Mutations in a nanobody directed at cytokinin riboside 5'-monophosphate phosphoribohydrolase

The target was cytokinin riboside 5'-monophosphate phosphoribohydrolase from Phycisphaerae: MKSIGVYCASSQNLEPCFHDAAKVIGRELATKNLSLVYGGGCIGLMGEVATVAAEHGGEVVGVITHKLVAHEQANEKCDELIVVDTMQERRTLMMQRSDGFIVLPGGIGTYEEFFEVLVGRQLGDHTKPIGIVNVDGYFDPLLAMLEHGIERNFMRPALRQLMFIDQCPDAVLDYVASGATDQPSPEDILPMHGTGPSPN

The starting nanobody, numbered sequentially along its chain, was: QVQLVESGGGLVQPGRSLRLSCAASGYTIRGKIMAWYRQAPGKQRELVASIWGDGSTNYADSVKGRFTISRDNGKNTVYLQMNSLKPEDTAVYYCNVIWYNYWGQGTQVTVSS

A model of the two together, with the target as the first chain:
């Protein structure tokens, strides 16, 4: 385990508990000698994670699109700042540069990033750990929607094994940093259609 | 320091009833999806019942009509009323917050003549 991708808000002026969680993640990444891979901006929780990691001597890798350089105020103080052309390239490179993922509270872009890494686990494209810091229950409505999908047979129950969720940032980081993952068999995780893959 | 503490298990004869309780501390259950699981010796843990923040409930086919899950948000407690118990219901019963790794220690339910 060398690097962790962090997905979170670019929004500013959030409640203190969200800012506190971002600061804990930034500090603990640096303390554990884990590189931060993030969206490359200086604003919101994203900028706060990067600033705190750098202040504690951590390595910071940013990935940003040309379009967002001005809007997200690209962090030229990153140890590495990679500028790409498309949002798809940004997400792909962030995934490739990360050995695991942490999701902090955020908006629609954070949800897009989360679901992309989750689908990759479901399909077996990767086996990297995924942690969600559910600060003040922020993600509870999203988790309820996922559970609704399982109940209505749109998704299999084994999906619950693909992520670790806790309210405490330290617990989430400890899980992701351990690199331990349970990877369900394709038979348990994919929808029940046609002939399944060969048994293990 | 989240804790879930199950109670109310015991030895009962077939056809009798038990009521399990799960008291949560360090965590507020209001709005959460709470569940009861059970694990019989040599078997995998199975979902028995769940209750959602809006009060809607789901049950495993094996217990439908006999078991009732409920919650009291004011007491931060979840209940499982188990009626018409059968020997097949013998297991350790666990309380859980769905999607989280918060589990209680379990309470033994034994249904035997």
């Amino acid at each position: 385990m060398k690097s962790i991708g962090v997905y979170c808000a670019s929004s500013q002026n959030l409640e203190p508990c969200f800012h506190d969680a971002a600061k804990v993640i930034g500090r603990e990444l640096a303390t554990k000698n884990l590189s931060l891979v993030y969206g490359g901006g200086c604003i919101g929780l994203m900028g706060e994670v990067a600033t705190v990691a750098a202040e504690h001597g951590g390595e910071v890798v940013g990935v940003i699109t040309h379009k967002l350089v001005a809007h997200e105020q690209a962090n030229e103080k990153c140890d590495e700042l990679i500028v790409v052309d498309t949002m798809q390239e940004r997400r792909t490179l962030m995934m490739q540069r990360s050995d695991g993922f942490i999701v902090l509270p955020g908006g629609i872009g954070t949800y897009e990033e989360f679901f992309e890494v989750l689908v990759g686990r479901q399909l077996g494209d990767h086996t990297k750990p995924i942690g969600i810091v559910n600060v003040d229950g922020y993600f509870d409505p999203l988790l309820a929607m996922l559970e609704h999908g399982i109940e209505r047979n749109f998704m299999r129950p084994a999906l619950r094994q693909l992520m670790f969720i806790d309210q405490c940032p330290d617990a989430v980081l400890d899980y992701v940093a351990s690199g331990a993952t349970d990877q369900p068999s394709p038979e348990d995780i994919l929808p029940m259609h046609g002939t399944g893959p060969s048994p293990n | 320091q989240v804790q879930l503490v199950e109670s109310g298990g015991g030895l009962v004869q077939p056809g009798r009833s038990l009521r399990l309780s799960c008291a949560a501390s360090g965590y507020t259950i209001r709005g959460k999806i709470m569940a009861w699981y059970r694990q019989a010796p040599g078997k995998q843990r199975e979902l028995v019942a769940s209750i959602w923040g809006d009060g809607s409930t789901n049950y495993a086919d094996s217990v439908k009509g006999r078991f009732t899950i409920s919650r009291d948000n004011g007491k931060n407690t979840v209940y499982l009323q188990m009626n018409s118990l059968k020997p097949e219901d013998t297991a350790v019963y666990y309380c859980n917050v769905i999607w989280y790794n918060y589990w209680g220690q379990g309470t033994q339910v034994t249904v035997s003549s």

All structures and changes in binding described here came from a computational model of the interface, and none was measured.

The first step, p.Trp52His in the binder's CDR2, gave a large predicted gain. Tryptophan had rested against target Glu147 and His148. Histidine kept the contact with Glu147 and exchanged His148 for Glu151, to which it formed a hydrogen bond. A small polar ring probably suited this acidic stretch of helix better than the bulky indole. Although binder Trp99 lost its packing against target Glu147, the variant became the incumbent, the design on which further mutations were made.

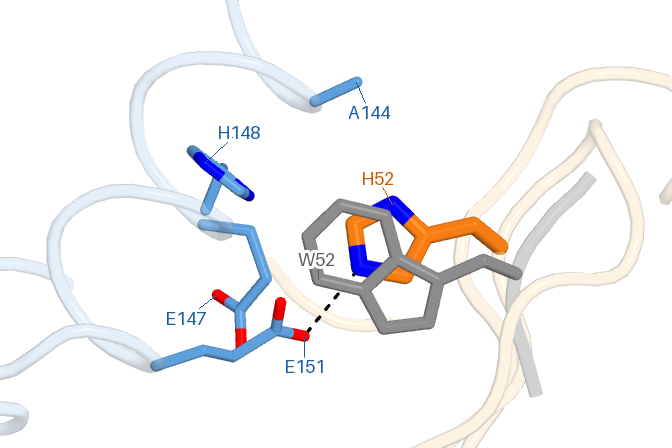
The p.Trp52His mutation, with the old side chain gray, the new one orange, and target Ala144, Glu147, His148 and Glu151 blue. Throughout, dashed lines are the polar contacts of just the one model drawn; the text goes by what most predictions agree on, which may be fewer bonds.

Next, p.Tyr27Lys, p.Asn58Ser and p.Trp99Gln together were strongly disfavored by the calculation, which could not place the variant reliably. In the incumbent, Tyr27 met target Gln167, Asn58 hydrogen-bonded to target Glu151, and Trp99 of CDR3 lay among target Leu143, Leu146, Ile150, Leu159, Arg160, Met163 and Ile165. Glutamine would fill that largely hydrophobic site poorly, a plausible cause that could not be separated from the other mutations.

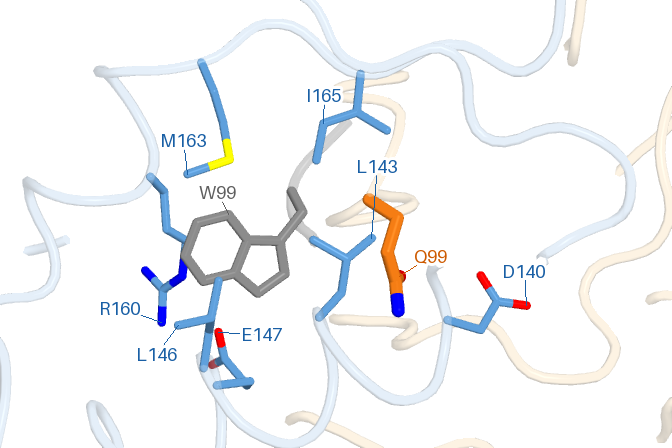
The p.Trp99Gln mutation, overlaid on the earlier pose, near target Leu143, Leu146, Met163 and Ile165.

The combination of p.Lys32Arg, p.His52Asn and p.Tyr100Phe was predicted to be severely damaging. It altered the binder's salt bridge from Lys32 to target Asp140, its hydrogen bond from His52 to target Glu151, and another from Tyr100 to target Asn134. Each exchange was chemically modest, but without a dependable model of the complex the responsible one remained unknown.

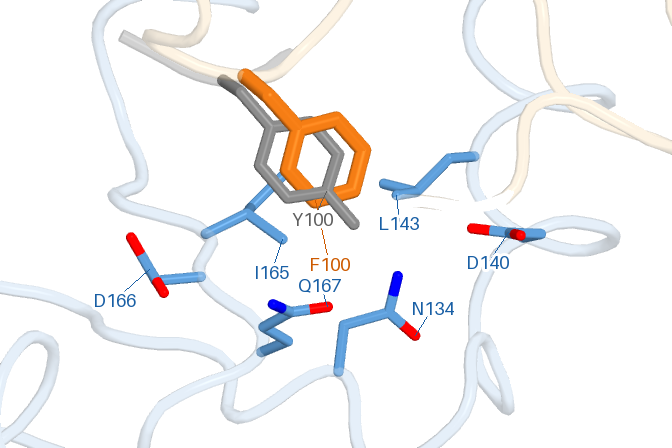
The p.Tyr100Phe mutation beside target Asn134, Asp140, Ile165 and Asp166.

On its own, p.Ile98Arg in CDR3 was predicted to be neutral and was not kept. Isoleucine had lain against target Glu147. Arginine added a salt bridge to that glutamate but also came close to the like charge of target Arg160, while binder Trp99 lost its hydrogen bond to the target Leu143 backbone and its contact with Leu159. The benefits and costs may have cancelled.

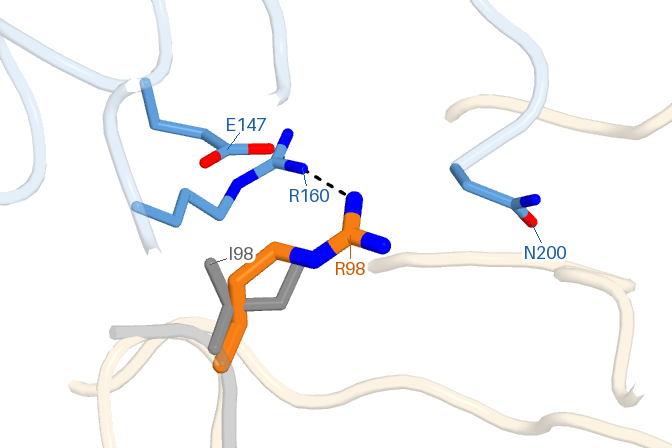
The p.Ile98Arg mutation with target Glu147, Arg160 and Asn200.

With p.Gly26Lys in CDR1, predicted affinity was essentially unchanged, and the incumbent stood. Glycine and lysine alike only grazed target Gln167, so the long, charged side chain apparently found no useful partner at this edge of the interface.

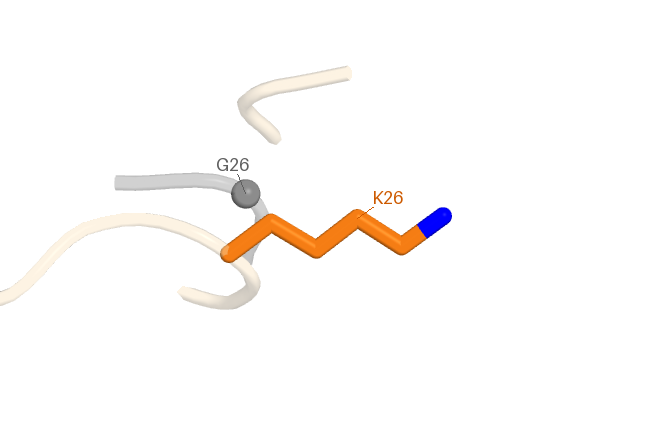
The p.Gly26Lys mutation, with no target residue near enough to be drawn.

The following step joined p.Gly26Lys to p.Gly31Asn and p.Tyr100Phe, and was favored by the calculation. Binder Lys26 made no lasting contact, and Asn31, like the glycine before it, only brushed target Asp140. Binder Tyr100 had hydrogen-bonded to target Asn134 and leaned on Ile165 and Asp166; phenylalanine, lacking the hydroxyl, settled against Asn134, Leu143 and Ile165. Better nonpolar packing was a reasonable explanation, although that mutation was not tested alone. All three passed into the incumbent.

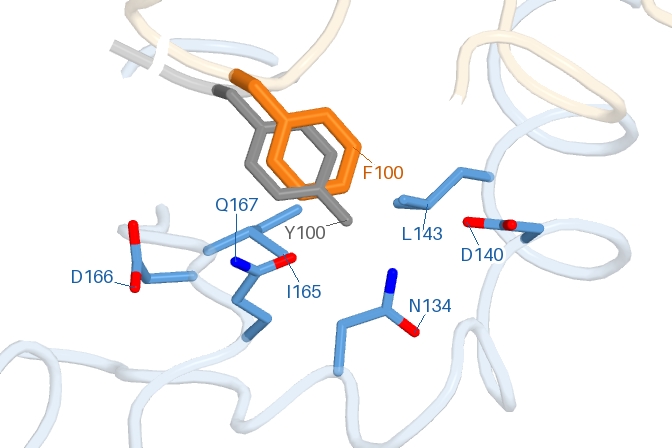
The p.Tyr100Phe mutation among target Asn134, Leu143, Ile165 and Asp166.

Introducing p.Lys32Leu, p.Ile33Leu and p.Tyr102Arg brought a large predicted loss, and no trustworthy bound arrangement emerged. Leucine could not preserve the salt bridge between binder Lys32 and target Asp140. The packing of binder Ile33 against target Ala144 and Glu147 was also at risk, as was the hydrogen bond from binder Tyr102 to target Asp166. Any of these could have mattered.

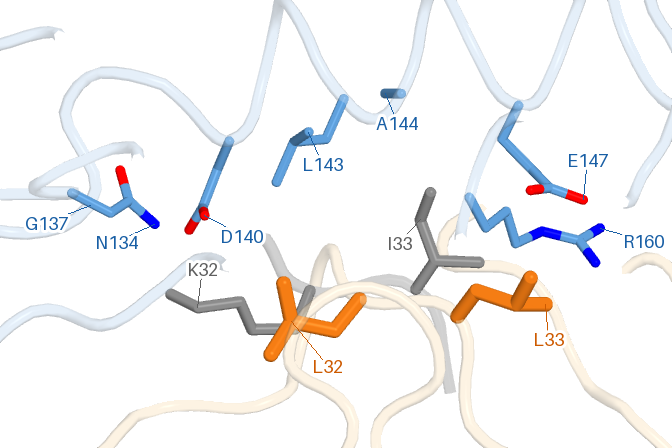
The p.Ile33Leu and p.Lys32Leu mutations near target Asp140, Ala144 and Glu147.

When p.Tyr27Ile, p.Ile29Leu and p.Ile98Arg were made together, predicted affinity increased, and all three were carried forward. Binder Arg98 again paired with target Glu147 while lying near Arg160. In CDR1, residue 27 still only skimmed target Gln167, and residue 29 still had no stable partner. Elsewhere, the binder's Lys26 backbone gained a hydrogen bond to target Gln167, and its Tyr102 gained one to that residue's backbone. Binder Asn58 traded packing for a hydrogen bond with target Glu151, and binder Trp99 lost touch with target Leu159. Since arginine alone had been neutral in an earlier design, the gain may have depended on an adjustment of CDR1 or on the combination.

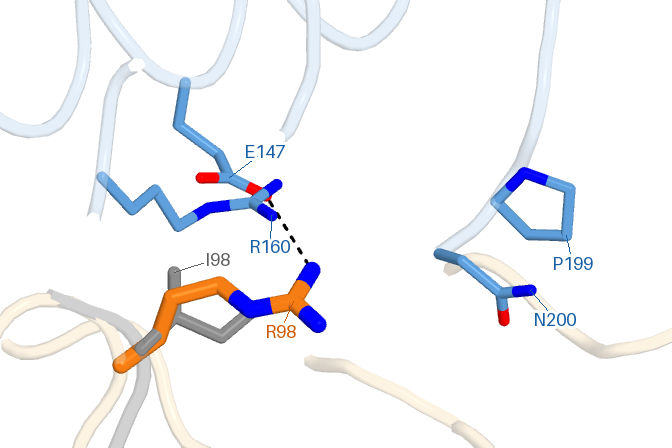
The p.Ile98Arg mutation alongside target Glu147, Arg160, Pro199 and Asn200.

Three adjacent CDR3 mutations, p.Phe100Met, p.Asn101Leu and p.Tyr102Arg, were predicted to be highly deleterious. Binder Phe100 had been seated against target Asn134, Leu143, Ile165 and Asp166, and binder Tyr102 had hydrogen-bonded to target Asp166 and Gln167, whereas the intervening Asn101 scarcely reached the target. Replacing two rigid rings with flexible chains may have undone the fit, but the variant's placement was too uncertain to show this.

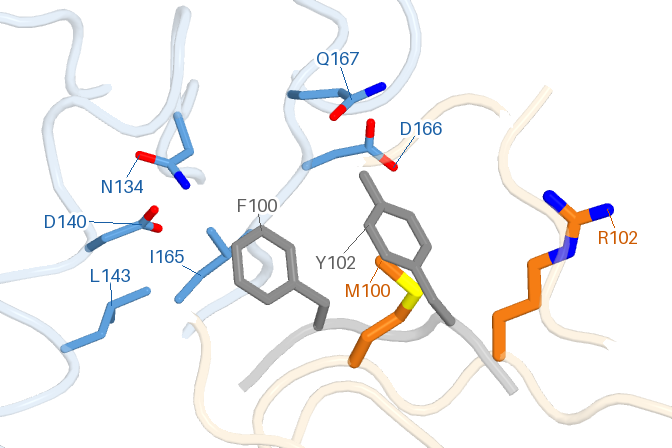
The p.Phe100Met and p.Tyr102Arg mutations, overlaid on the earlier pose, near target Asn134, Ile165, Asp166 and Gln167.

A step comprising p.His52Lys, p.Trp99Tyr and p.Tyr102Leu sharply decreased predicted affinity and left no credible complex. Tyrosine offered less surface than binder Trp99 to the target's hydrophobic site, and leucine lacked a hydroxyl for hydrogen bonding to target Asp166 or Gln167. Lysine at binder position 52 might have complemented target Glu147 and Glu151, but its individual effect could not be read.

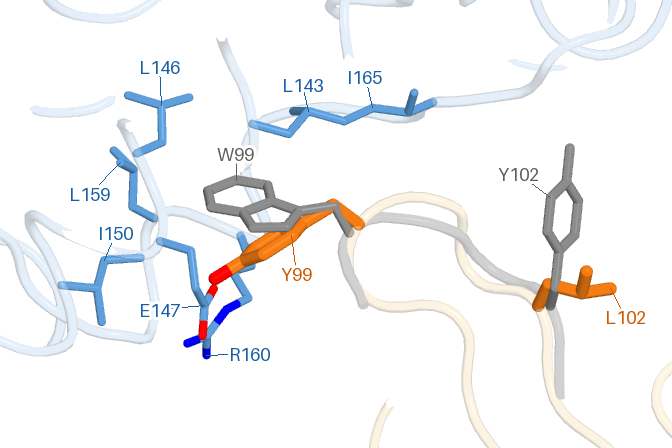
The p.Trp99Tyr and p.Tyr102Leu mutations, overlaid on the earlier pose, with target Leu143, Leu146, Ile150 and Ile165.

The set p.Ile27Tyr, p.Asn58Arg and p.Arg98Ile was disfavored by the calculation. Binder Tyr27 pressed against target Gln167, and binder Arg58 replaced a hydrogen bond to target Glu151 with a salt bridge. Binder Ile98 still touched target Glu147 and Arg160 but formed no ion pair, and both hydrogen bonds to target Gln167 disappeared. These losses seemingly outweighed the new contacts, including the return of binder Trp99 to target Leu159.

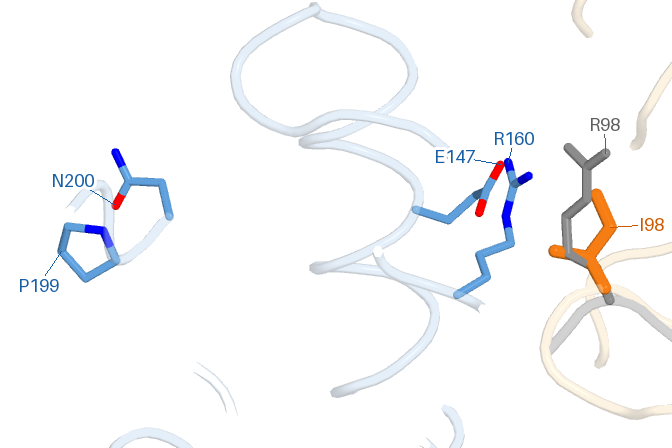
The p.Arg98Ile mutation with target Glu147, Arg160, Pro199 and Asn200.

The single mutation p.Arg98Tyr produced a large predicted loss. Tyrosine retained contact with target Glu147 and Arg160 but gave up the salt bridge, and binder framework residue Leu47 parted from target Asn200. The missing charge was unlikely to be the whole explanation, because isoleucine had earlier done about as well as arginine. The broad, rigid ring may have fitted this space poorly.

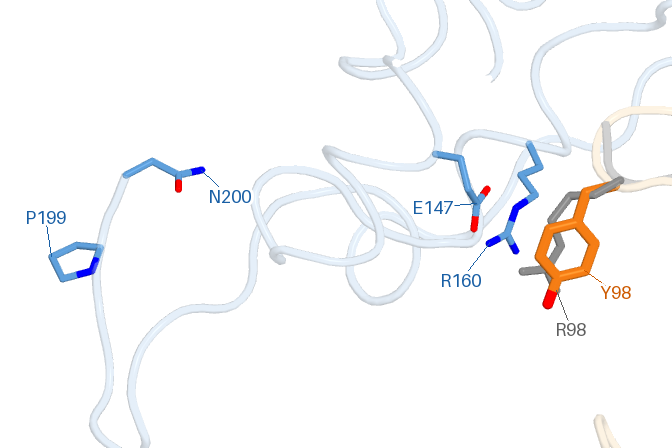
The p.Arg98Tyr mutation beside target Glu147, Arg160, Pro199 and Asn200.

Together, p.Ile27Thr, p.Tyr59Pro and p.Phe100Asn were predicted to be very damaging. Binder Thr27 acquired a hydrogen bond to target Gln167, but binder Asn100 touched only target Ile165, losing the ring's contacts with Asn134, Leu143 and Asp166. Proline at binder position 59 ended a marginal contact with target Pro199 and could have strained the CDR2 backbone. Either the lost packing or such strain might have been responsible.

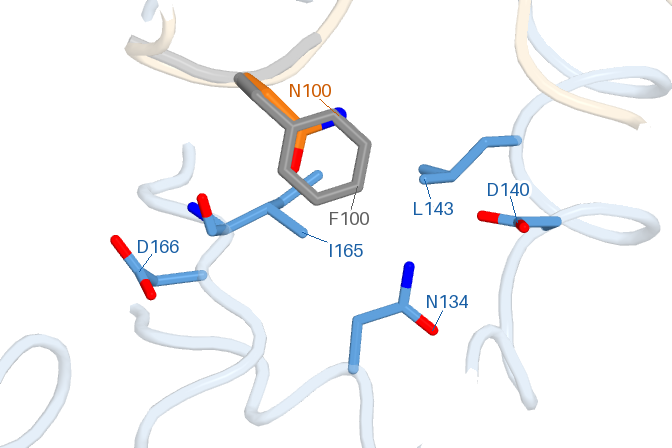
The p.Phe100Asn mutation among target Asn134, Leu143, Ile165 and Asp166.

The mutation p.Lys26His was predicted to be tolerated, with no clear advantage, so lysine stayed. Both residues hydrogen-bonded to target Gln167 through their backbone, which probably explained why the side chain mattered little. An added hydrogen bond from binder Arg98 to the backbone of target Asn200 made no evident difference.

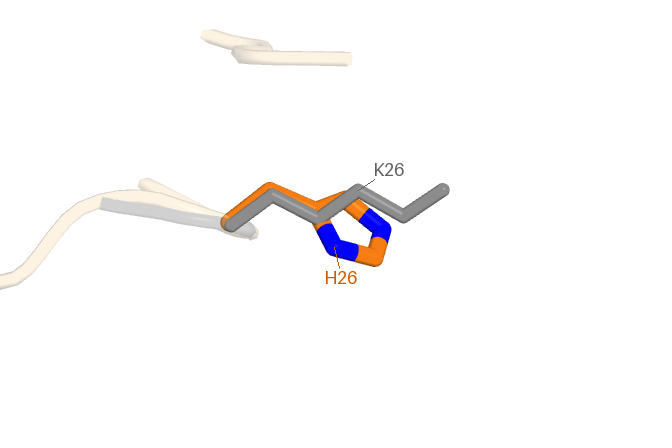
The p.Lys26His mutation, with no target residue within drawing distance.

Combining p.Lys26Ser, p.Lys32Asn and p.His52Lys was heavily disfavored by the calculation, and the binding mode became uncertain. Serine could in principle have kept the backbone bond to target Gln167. Suspicion therefore fell more on removing the charge that paired with target Asp140 and the ring that lay against target Glu147 and Glu151, though neither change was isolated.

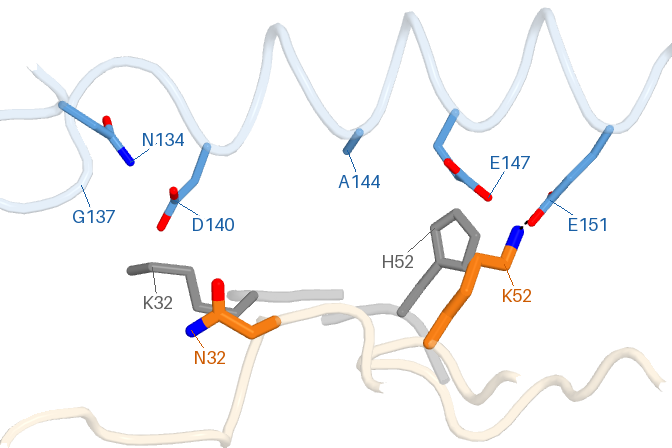
The p.His52Lys and p.Lys32Asn mutations near target Asp140, Glu147 and Glu151.

After p.Ile27Leu, predicted affinity stayed about level, and the incumbent was retained. Each isomer made only glancing contact with target Gln167, consistent with a peripheral position. Binder Trp99 regained its contact with target Leu159, to no apparent benefit.

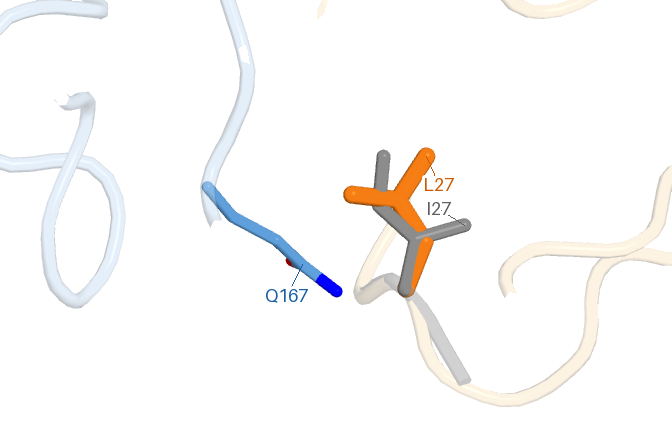
The p.Ile27Leu mutation next to target Gln167.

The mutations p.Lys32His, p.Asn58Arg and p.Tyr102Asn were jointly predicted to be strongly deleterious, and the variant could not be positioned with confidence. Histidine, shorter than lysine and mostly uncharged, was probably a poor partner for target Asp140, while asparagine lacked tyrosine's reach toward target Asp166 and Gln167. Binder Arg58 had previously paired with target Glu151, though also in a disfavored variant, so its contribution remained unclear.

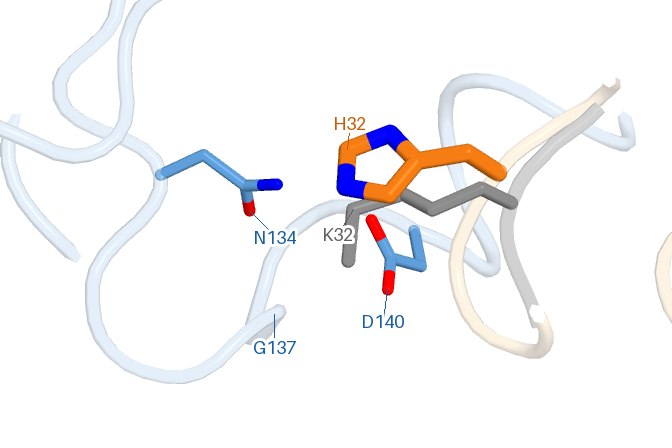
The p.Lys32His mutation, overlaid on the earlier pose, with target Asn134, Gly137 and Asp140.

The best design overall carried p.Gly26Lys, p.Tyr27Ile, p.Ile29Leu, p.Gly31Asn, p.Trp52His, p.Ile98Arg and p.Tyr100Phe. It showed a large predicted gain over the starting nanobody, and its interface was modelled with confidence.

Its sequence was: QVQLVESGGGLVQPGRSLRLSCAASKITLRNKIMAWYRQAPGKQRELVASIHGDGSTNYADSVKGRFTISRDNGKNTVYLQMNSLKPEDTAVYYCNVRWFNYWGQGTQVTVSS

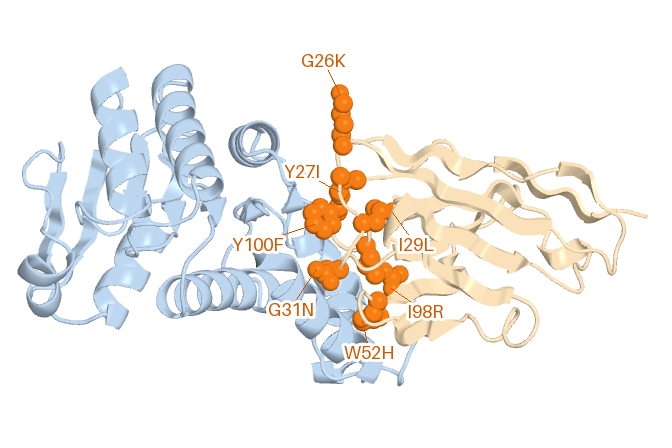
The whole final complex, with the target pale blue, the binder pale orange, and side chains differing from the start as orange spheres.

For this target, the predictions favored a binder with an aromatic CDR3: tryptophan at 99 for the hydrophobic site around target Leu143, Leu146, Ile150, Met163 and Ile165, phenylalanine beside it at 100, and tyrosine at 102 for hydrogen bonds to target Asp166 and Gln167. Along the acidic helix, they favored binder Lys32 opposite target Asp140, binder Ile33 and Arg98 against target Glu147, and binder His52 and Asn58 at target Glu151. Only His52 gave a predicted gain in isolation; most other preferences were inferred from contacts and combined mutations.

The calculation disfavored tyrosine at binder position 98, along with every combination that replaced the binder's Lys32, His52, Trp99 or Tyr102 or removed the ring at 100. Binder positions 26 and 27, at the rim, tolerated the single mutations tried there.